A nanobody against a barstar domain-containing protein

The surface this nanobody covers on its target, a barstar (barnase inhibitor) domain-containing protein, combines the N-terminal tail, a patch of β-sheet and the loops at either end of the last strand. All structures here are computed, and every reported effect rests on how a structure prediction rates the interface, with nothing measured.

Target sequence: MTQDPAGRTVVTIDLDGVTDKAGLMDRCARALDLPEWFGRNWDALAEVLSDHSLWPEHAEERGLLIVVRGWGEYARARPEEWEVAEEVFAEATDRAAGLFVSLG

Starting nanobody: QVQLQESGGGLVQPGGSLRLSCAASGFTFSDALMSWVRQAPGEGREWVSSIDPRGGNPFYAKSVKGRFTIARDNVKNTLYLLMDSLKSDDTAVYYCAKEGDLYNPFDISWGQGTQVTVSS

Predicted starting complex, target first:
Amino acid sequence: MTQDPAGRTVVTIDLDGVTDKAGLMDRCARALDLPEWFGRNWDALAEVLSDHSLWPEHAEERGLLIVVRGWGEYARARPEEWEVAEEVFAEATDRAAGLFVSLG
Amino acid sequence: QVQLQESGGGLVQPGGSLRLSCAASGFTFSDALMSWVRQAPGEGREWVSSIDPRGGNPFYAKSVKGRFTIARDNVKNTLYLLMDSLKSDDTAVYYCAKEGDLYNPFDISWGQGTQVTVSS
């Protein structure tokens, strides 16, 4: 498991083999243990990423680093849709909430 | 080469205040997400605070929220940490950090650190 040198809690979202929105939302929901009411759309994803009550244990105290891996197939298969995903992830870090998202 | 130089640490009594500075060079400071990270003796590194490139969205670890203020001056290429109401638990070496970007998350650059000691 990759450890953040700054000591933040790390969650990995693995998109290997994923090339569409439905798959991406499933992997996000699984990695972040999102509740059943998660709407599985871009606006809903942006909201849950910034919702501290949904973060993993200790992430609010130590910060949260989300590492998204295996995104290359998605970006090649659906580049315009990936651009939307990329914007959601990039903008999540701009919130004053202790969240960092990386496409690693 | 990224260069980060912290200053402003020292010895203070509980309840005291300090202002840390970090002079940055070797990169476009105004494009970078910047953080303060601390390390107490015998412990791992602990994230303290971060601030977005433009300076509008500071955020803080729960343990320091309300007591510490992060700020940046993109004209002087300087990052600040204003520490109020200091406690003995705040004793640590404080590092200025240039965070990695979206595609290179662990490419973090560190300063040398500045010692903050809070003793009664």

Numbering runs sequentially along each chain, and residues belong to the nanobody unless marked as the target's. At the start, CDR3 lies against the tail and the sheet, Leu33 in CDR1 and Ser50 in CDR2 meet target Phe100, and framework residues Val37, Trp47 and Trp110 surround target Ala6.

The Asn57→Ser/Phe106→Ile mutant is predicted to be neither a better nor a worse binder than the starting design. In CDR2, Ser57 loses the hydrogen bond to the backbone of target Asp94. In CDR3, Phe106 spans target Thr2, Asp4, Pro5, Leu65 and Val67, whereas isoleucine reaches only the proline. The contacts do not explain why these losses are tolerated. Neither mutation is kept.

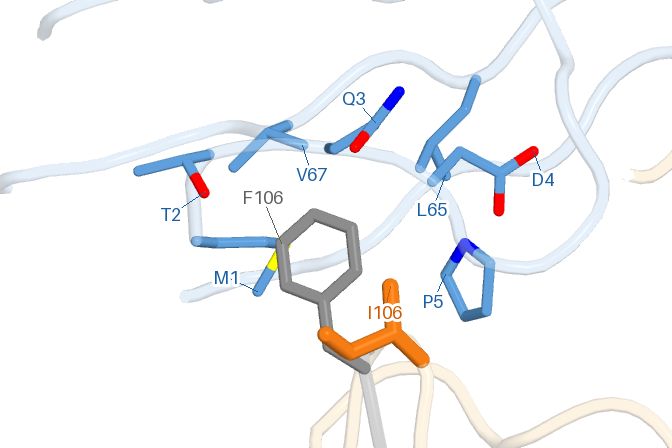
Phe106→Ile near target Asp4, Pro5, Leu65 and Val67, with the old side chain gray, the new one orange and target residues blue. Throughout, dashed lines are the polar contacts of just the one model drawn; a bond that most other predictions lack is treated as absent in the text.

For Asn57→Tyr/Leu102→Ile, predicted binding is weaker than that of the starting design. Originally, Asn57 bonds to target Asp94, and Leu102 in CDR3 lies against target Ser102 and Leu103, with backbone hydrogen bonds to both. The mutant cannot be placed reliably on the target, so the cause is unclear, and the pair is dropped.

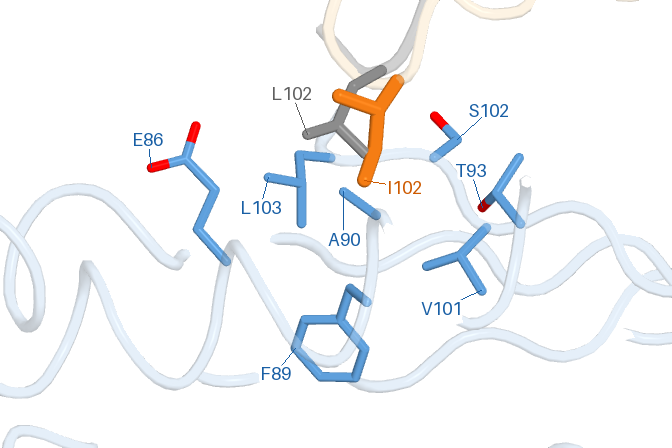
Leu102→Ile with target Phe89, Ala90, Ser102 and Leu103.

What Leu102→Ile/Phe106→Tyr does to modelled binding, relative to the starting design, is essentially nothing. Ile102 keeps the backbone bond to target Leu103, loses the one to target Ser102 and adds nonpolar contact with target Phe89 and Ala90. Tyr106 still covers target Asp4, Pro5 and Leu65 but leaves target Thr2 and Val67. Gains and losses may cancel, and the starting design stays.

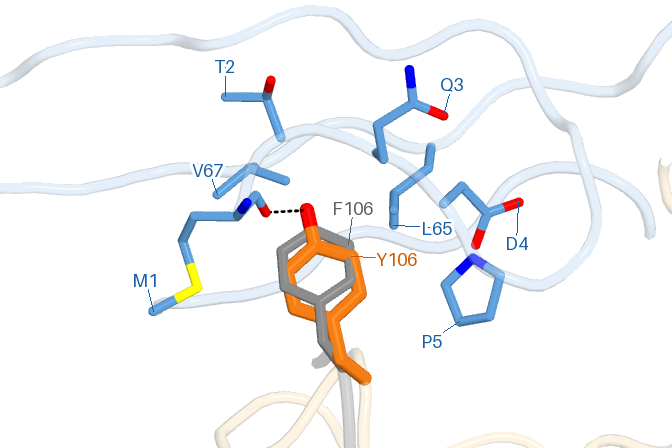
Phe106→Tyr with target Thr2, Asp4, Pro5, Leu65 and Val67.

The Ile51→Phe/Glu99→Asp mutant looks, in prediction, like a far better binder than the starting design. Position 51 in CDR2 has no consistent target contact with either side chain. In CDR3, Asp99 retains the salt bridge to target Arg8 while giving up contact with target Phe100, and Phe106 now also reaches target Val10. An acid shorter by one methylene may let the loop sit more snugly, although Phe51 could contribute indirectly. Both mutations are carried forward.

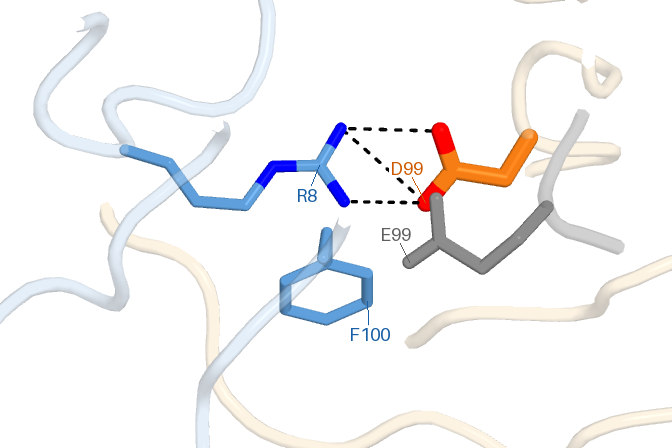
Glu99→Asp with target Arg8 and Phe100.

With Phe59→Arg/Asp99→Asn, computed binding is far weaker than that of the best design so far, in which Phe59 of CDR2 rests on target Phe100 and Asp99 pairs with target Arg8. No dependable arrangement of the complex emerges. Neutral asparagine cannot form a salt bridge, which is a plausible cause, but the effect of the arginine cannot be separated from it. Both are discarded.

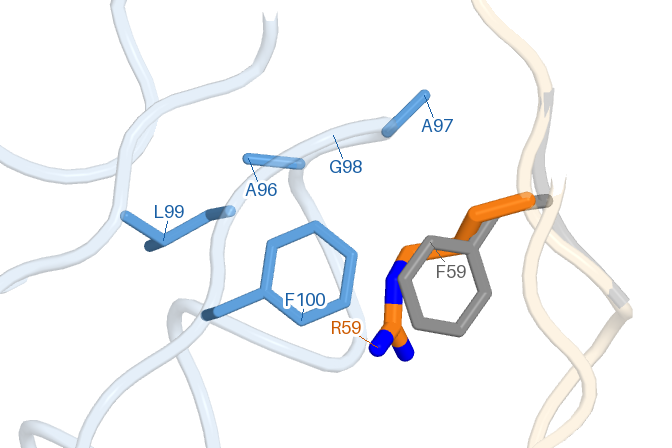
Phe59→Arg, laid onto the earlier design's pose, with target Ala96 through Phe100.

Asp99→Glu/Leu102→Gln is expected to reduce binding sharply relative to the best design so far. Glu99 still pairs with target Arg8, but its negative charge comes close to target Asp4. Gln102 gives up leucine's packing and hydrogen bonds at target Ser102 and Leu103 for a backbone bond to target Gly104, and Tyr103 comes off target Leu103. Repulsion and a displaced loop may both matter. Neither change is adopted.

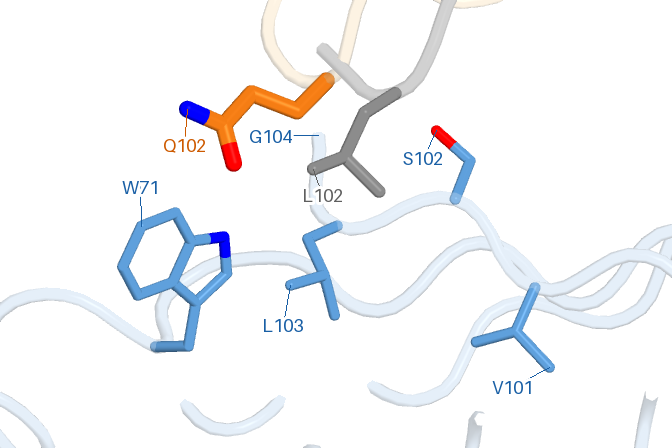
Leu102→Gln with target Trp71, Ser102, Leu103 and Gly104.

The Phe59→Gln/Leu102→Ala mutant is modelled as a better binder than the best design so far. Gln59 exchanges ring contact with target Phe100 for a hydrogen bond to the backbone of target Gly98, suggesting that this loop suits a polar partner. Ala102 loses leucine's packing but preserves the bonds to target Ser102 and Leu103, which use its backbone and need no large side chain. Both mutations are kept.

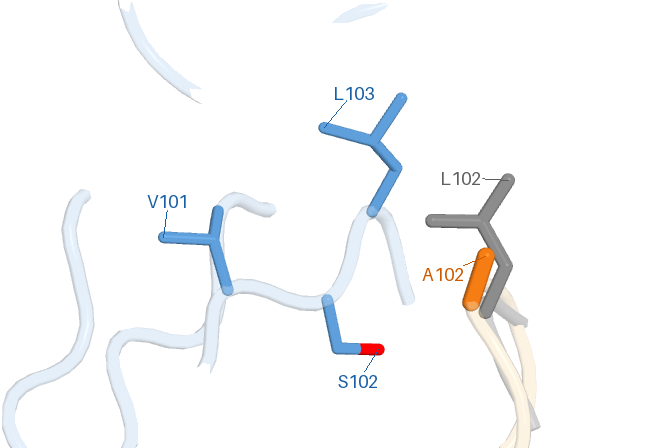
Leu102→Ala with target Val101, Ser102 and Leu103.

For Asp99→Tyr/Ile108→Tyr, predicted binding is much weaker than that of the best design so far. Tyr99 replaces the salt bridge to target Arg8 with a hydrogen bond to target Ser102. Late in CDR3, where isoleucine meets only target Pro5, Tyr108 adds hydrogen bonds to target Asp4 and Arg8. However, Ala102 loses both backbone bonds and Tyr103 leaves target Trp71, as if the two large rings push the loop out of place. The pair is rejected.

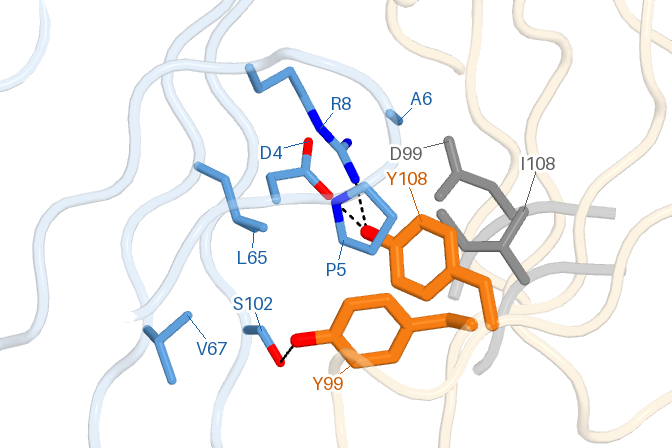
Asp99→Tyr/Ile108→Tyr with target Asp4, Pro5, Arg8 and Ser102.

The computed effect of Asp99→Glu/Ile108→Leu is to reduce binding relative to the best design so far. Each position keeps its partner, target Arg8 and Pro5 respectively, so the differences lie elsewhere. The framework gains contacts with the tail and Ala102 bonds to target Gly104, while Leu33, Tyr103 and Pro105 lose target Phe100, Leu103 and Leu65 respectively. Even these conservative changes seem to shift how the nanobody sits, and they are not retained.

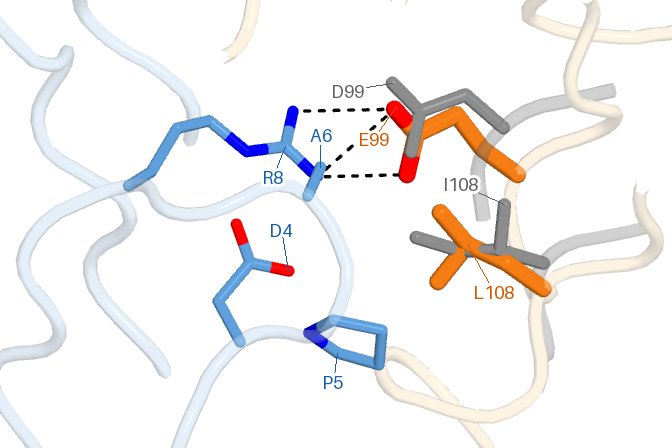
Asp99→Glu/Ile108→Leu with target Asp4, Pro5, Ala6 and Arg8.

The Gln59→Lys/Ala102→Ile mutant is predicted to be a better binder than the best design so far. Where glutamine bonds to target Gly98, Lys59 bonds to the backbone of target Thr93, Ala96 and Leu99 and lies against target Phe100. Lysine plausibly suits this spot because its charged tip can reach the carbonyls where a helix ends, while its hydrocarbon stem meets the ring. Ile102 restores packing against target Ser102 and Leu103, keeping the backbone bond only to the latter. Both go forward, with their separate shares unknown.

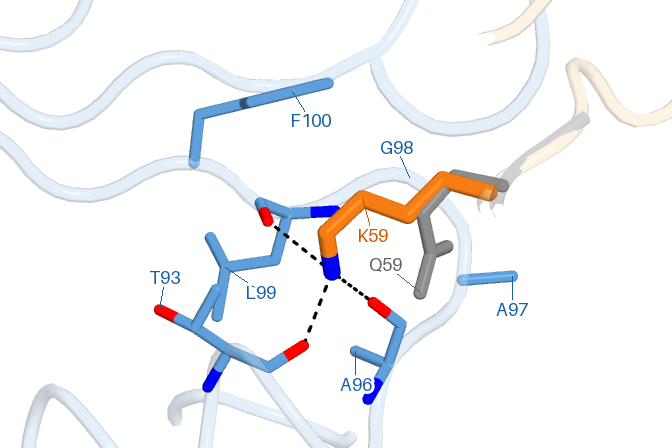
Gln59→Lys with target Thr93, Ala96, Gly98, Leu99 and Phe100.

With Leu33→His/Ile108→Pro, modelled binding is far weaker than that of the best design so far. Leu33 and Ile108 provide nonpolar contact with target Phe100 and Pro5 respectively. Histidine is more polar and proline constrains the backbone, so either could be disruptive, but the mutant's placement is too uncertain to tell. Neither is kept.

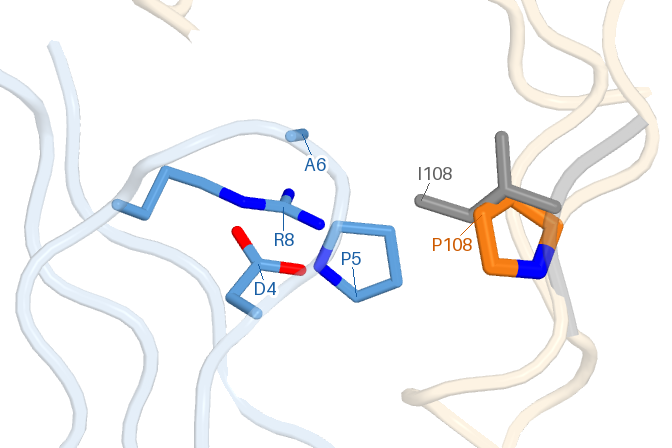
Ile108→Pro with target Asp4, Pro5, Ala6 and Arg8.

Pro105→Gly/Ile108→Val is expected to reduce binding greatly relative to the best design so far. Valine maintains the contact with target Pro5. In CDR3, Gly105 loses proline's packing against target Leu65 and Ser102, and Ile102 also stops packing against that serine, though both now form backbone hydrogen bonds to it. Replacing a rigid ring with flexible glycine probably loosens the loop. The mutations are dropped.

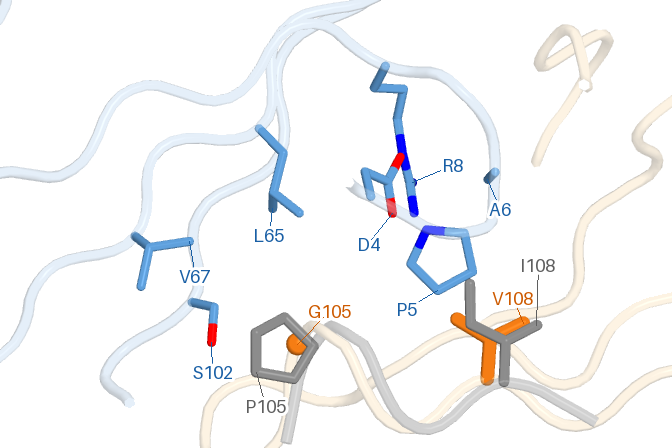
Pro105→Gly/Ile108→Val with target Pro5, Leu65, Val67 and Ser102.

The Gly56→His/Ile108→Val mutant looks, in prediction, like neither a better nor a worse binder than the best design so far. Gly56 in CDR2 only grazes target Asp94, whereas histidine lies against it and hydrogen-bonds to it, with no evident net benefit. Val108 again holds target Pro5, and its tolerance here points to glycine as the likelier problem in the previous mutant. The design is left unchanged.

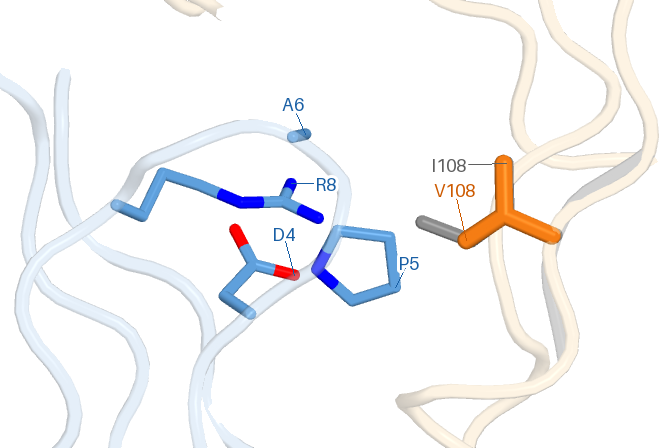
Ile108→Val with target Asp4, Pro5, Ala6 and Arg8.

For Ile102→Asp/Phe106→Leu, computed binding is weaker than that of the best design so far. Asp102 loses isoleucine's packing, and its backbone bonds to target Ser102 and Gly104 instead of target Leu103. Tyr103 leaves target Trp71 and Leu103. Leu106 retains target Asp4 and Pro5 but misses target Thr2, Val10, Leu65 and Val67. Reduced nonpolar coverage is a likely cause, and neither mutation is adopted.

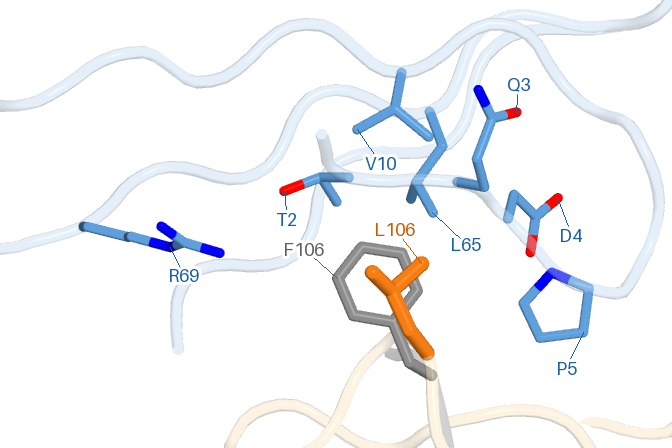
Phe106→Leu with target Asp4, Pro5, Val10 and Leu65.

What Lys59→Phe/Asp99→Glu does to predicted binding, relative to the best design so far, is reduce it severely. Phenylalanine has no side-chain donor for lysine's hydrogen bonds and merely brushes target Thr93, Gly98 and Phe100. Glu99 keeps the salt bridge to target Arg8, yet Leu33 again parts from target Phe100 and Pro105 from target Leu65. Both reversions may contribute, and both are discarded.

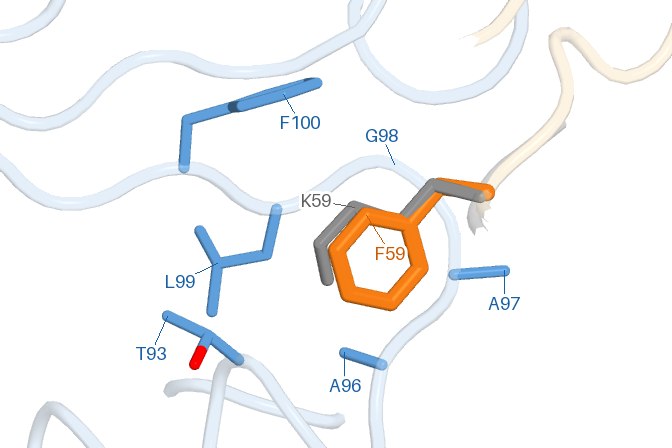
Lys59→Phe with target Thr93, Ala96, Gly98, Leu99 and Phe100.

The Ser50→Phe/Ile102→Leu mutant is modelled as about as good a binder as the best design so far. Leucine reproduces isoleucine's contacts with target Ser102 and Leu103. Phe50 meets target Phe100 as serine does, while Leu33 loses that contact, so the larger side chain may simply take over a neighbor's role. Neither change is carried forward.

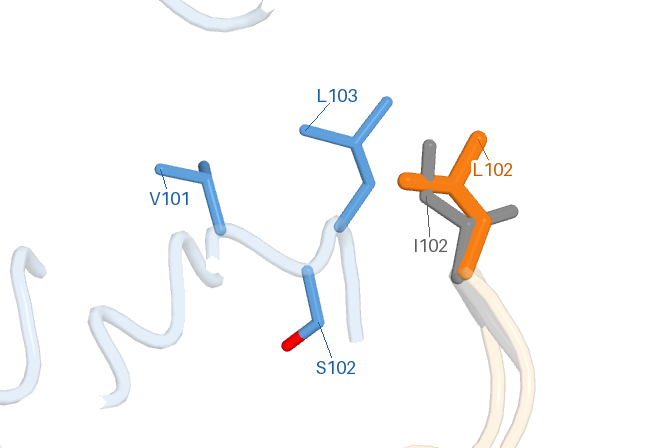
Ile102→Leu with target Val101, Ser102 and Leu103.

With Ser50→Asp/Gly56→Arg, expected binding is far weaker than that of the best design so far. Arg56, like glycine, hardly engages target Asp94. Asp50 remains against target Phe100, putting a charge beside a nonpolar ring. Lys59 loses that ring and its bond to target Leu99, and Trp47 loses target Arg8. The acid may be costly to bury or may divert the lysine. The pair is rejected.

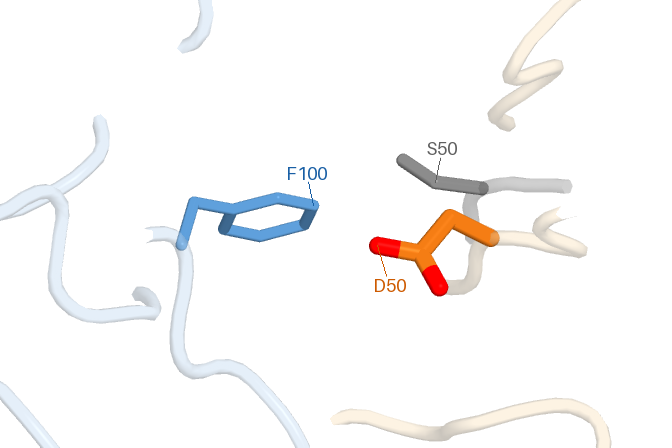
Ser50→Asp with target Phe100.

The predicted effect of Gly56→Pro/Tyr103→Gly is to reduce binding relative to the best design so far. Pro56 makes fuller contact with target Asp94 than glycine does. In CDR3, however, removing the tyrosine ring ends its packing against target Trp71 and Leu103, leaving only glancing contact with the target's C-terminus. That loss probably outweighs the gain, and neither mutation is kept.

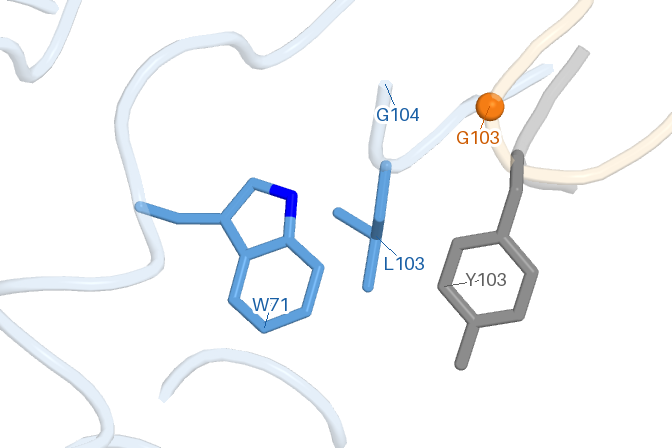
Tyr103→Gly with target Trp71, Leu103 and Gly104.

The Asp99→Glu/Ile102→Ala mutant is computed to be a far worse binder than the best design so far. The salt bridge to target Arg8 persists, but Ala102 loses isoleucine's packing and bonds to target Ser102 and Gly104 instead of target Leu103. Leu33, Tyr103 and Pro105 each lose a nonpolar partner. Since alanine can hold the bond to target Leu103 when paired with Asp99, the longer acid is the likelier source of the shift. Both are dropped.

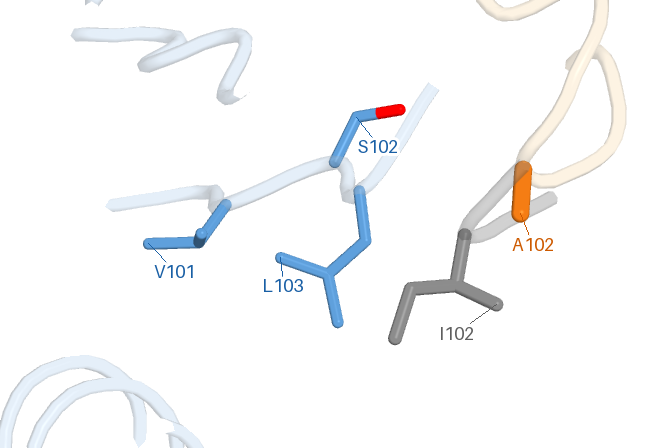
Ile102→Ala with target Val101, Ser102 and Leu103.

The best design overall is the one reached with Gln59→Lys/Ala102→Ile, and it differs from the start by Ile51→Phe/Phe59→Lys/Glu99→Asp/Leu102→Ile. It is predicted to bind far better than the starting nanobody, with a confidently modelled interface.

Final sequence: QVQLQESGGGLVQPGGSLRLSCAASGFTFSDALMSWVRQAPGEGREWVSSFDPRGGNPKYAKSVKGRFTIARDNVKNTLYLLMDSLKSDDTAVYYCAKDGDIYNPFDISWGQGTQVTVSS

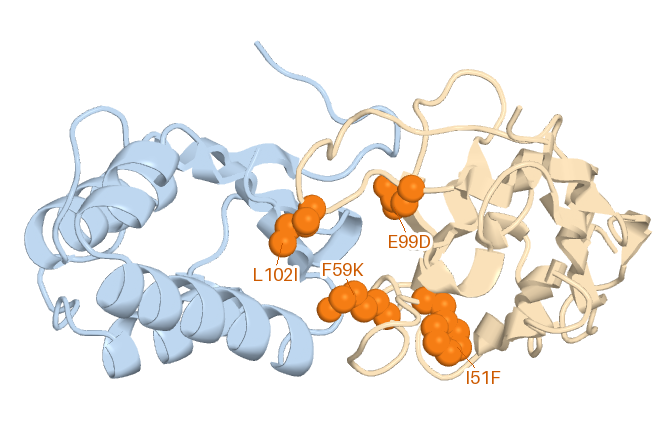
The whole final complex, with the target pale blue, the nanobody pale orange and side chains that differ from the start as orange spheres.

On this target, the predictions favor two well-placed polar anchors amid nonpolar packing, although every mutant carries two changes and single-position preferences remain inferences. One anchor is a short acid, Asp99, facing target Arg8. Every mutant replacing it fares worse, including those in which glutamate keeps the salt bridge. The other is a hydrogen-bond donor at position 59, preferably lysine, facing the backbone of target Thr93, Ala96 and Leu99. Phe51 arrives together with Asp99, and its own value is unknown.

Around these anchors, the predictions favor isoleucine or leucine at 102 with its backbone paired to target Leu103, an aromatic ring at 103 against target Trp71, proline at 105, and phenylalanine at 106 between tail and sheet, though isoleucine and tyrosine appear tolerated there in the starting design. Isoleucine or valine at 108 suits target Pro5, Leu33 and an uncharged residue at 50 suit target Phe100, and the unvaried Val37, Trp47 and Trp110 hold the tail. Added contact with target Asp94 shows no clear benefit. The predictions argue against lengthening or neutralizing Asp99, placing acids at 50 or 102, putting glycine at 103 or 105, and drawing the backbone at 102 toward target Gly104.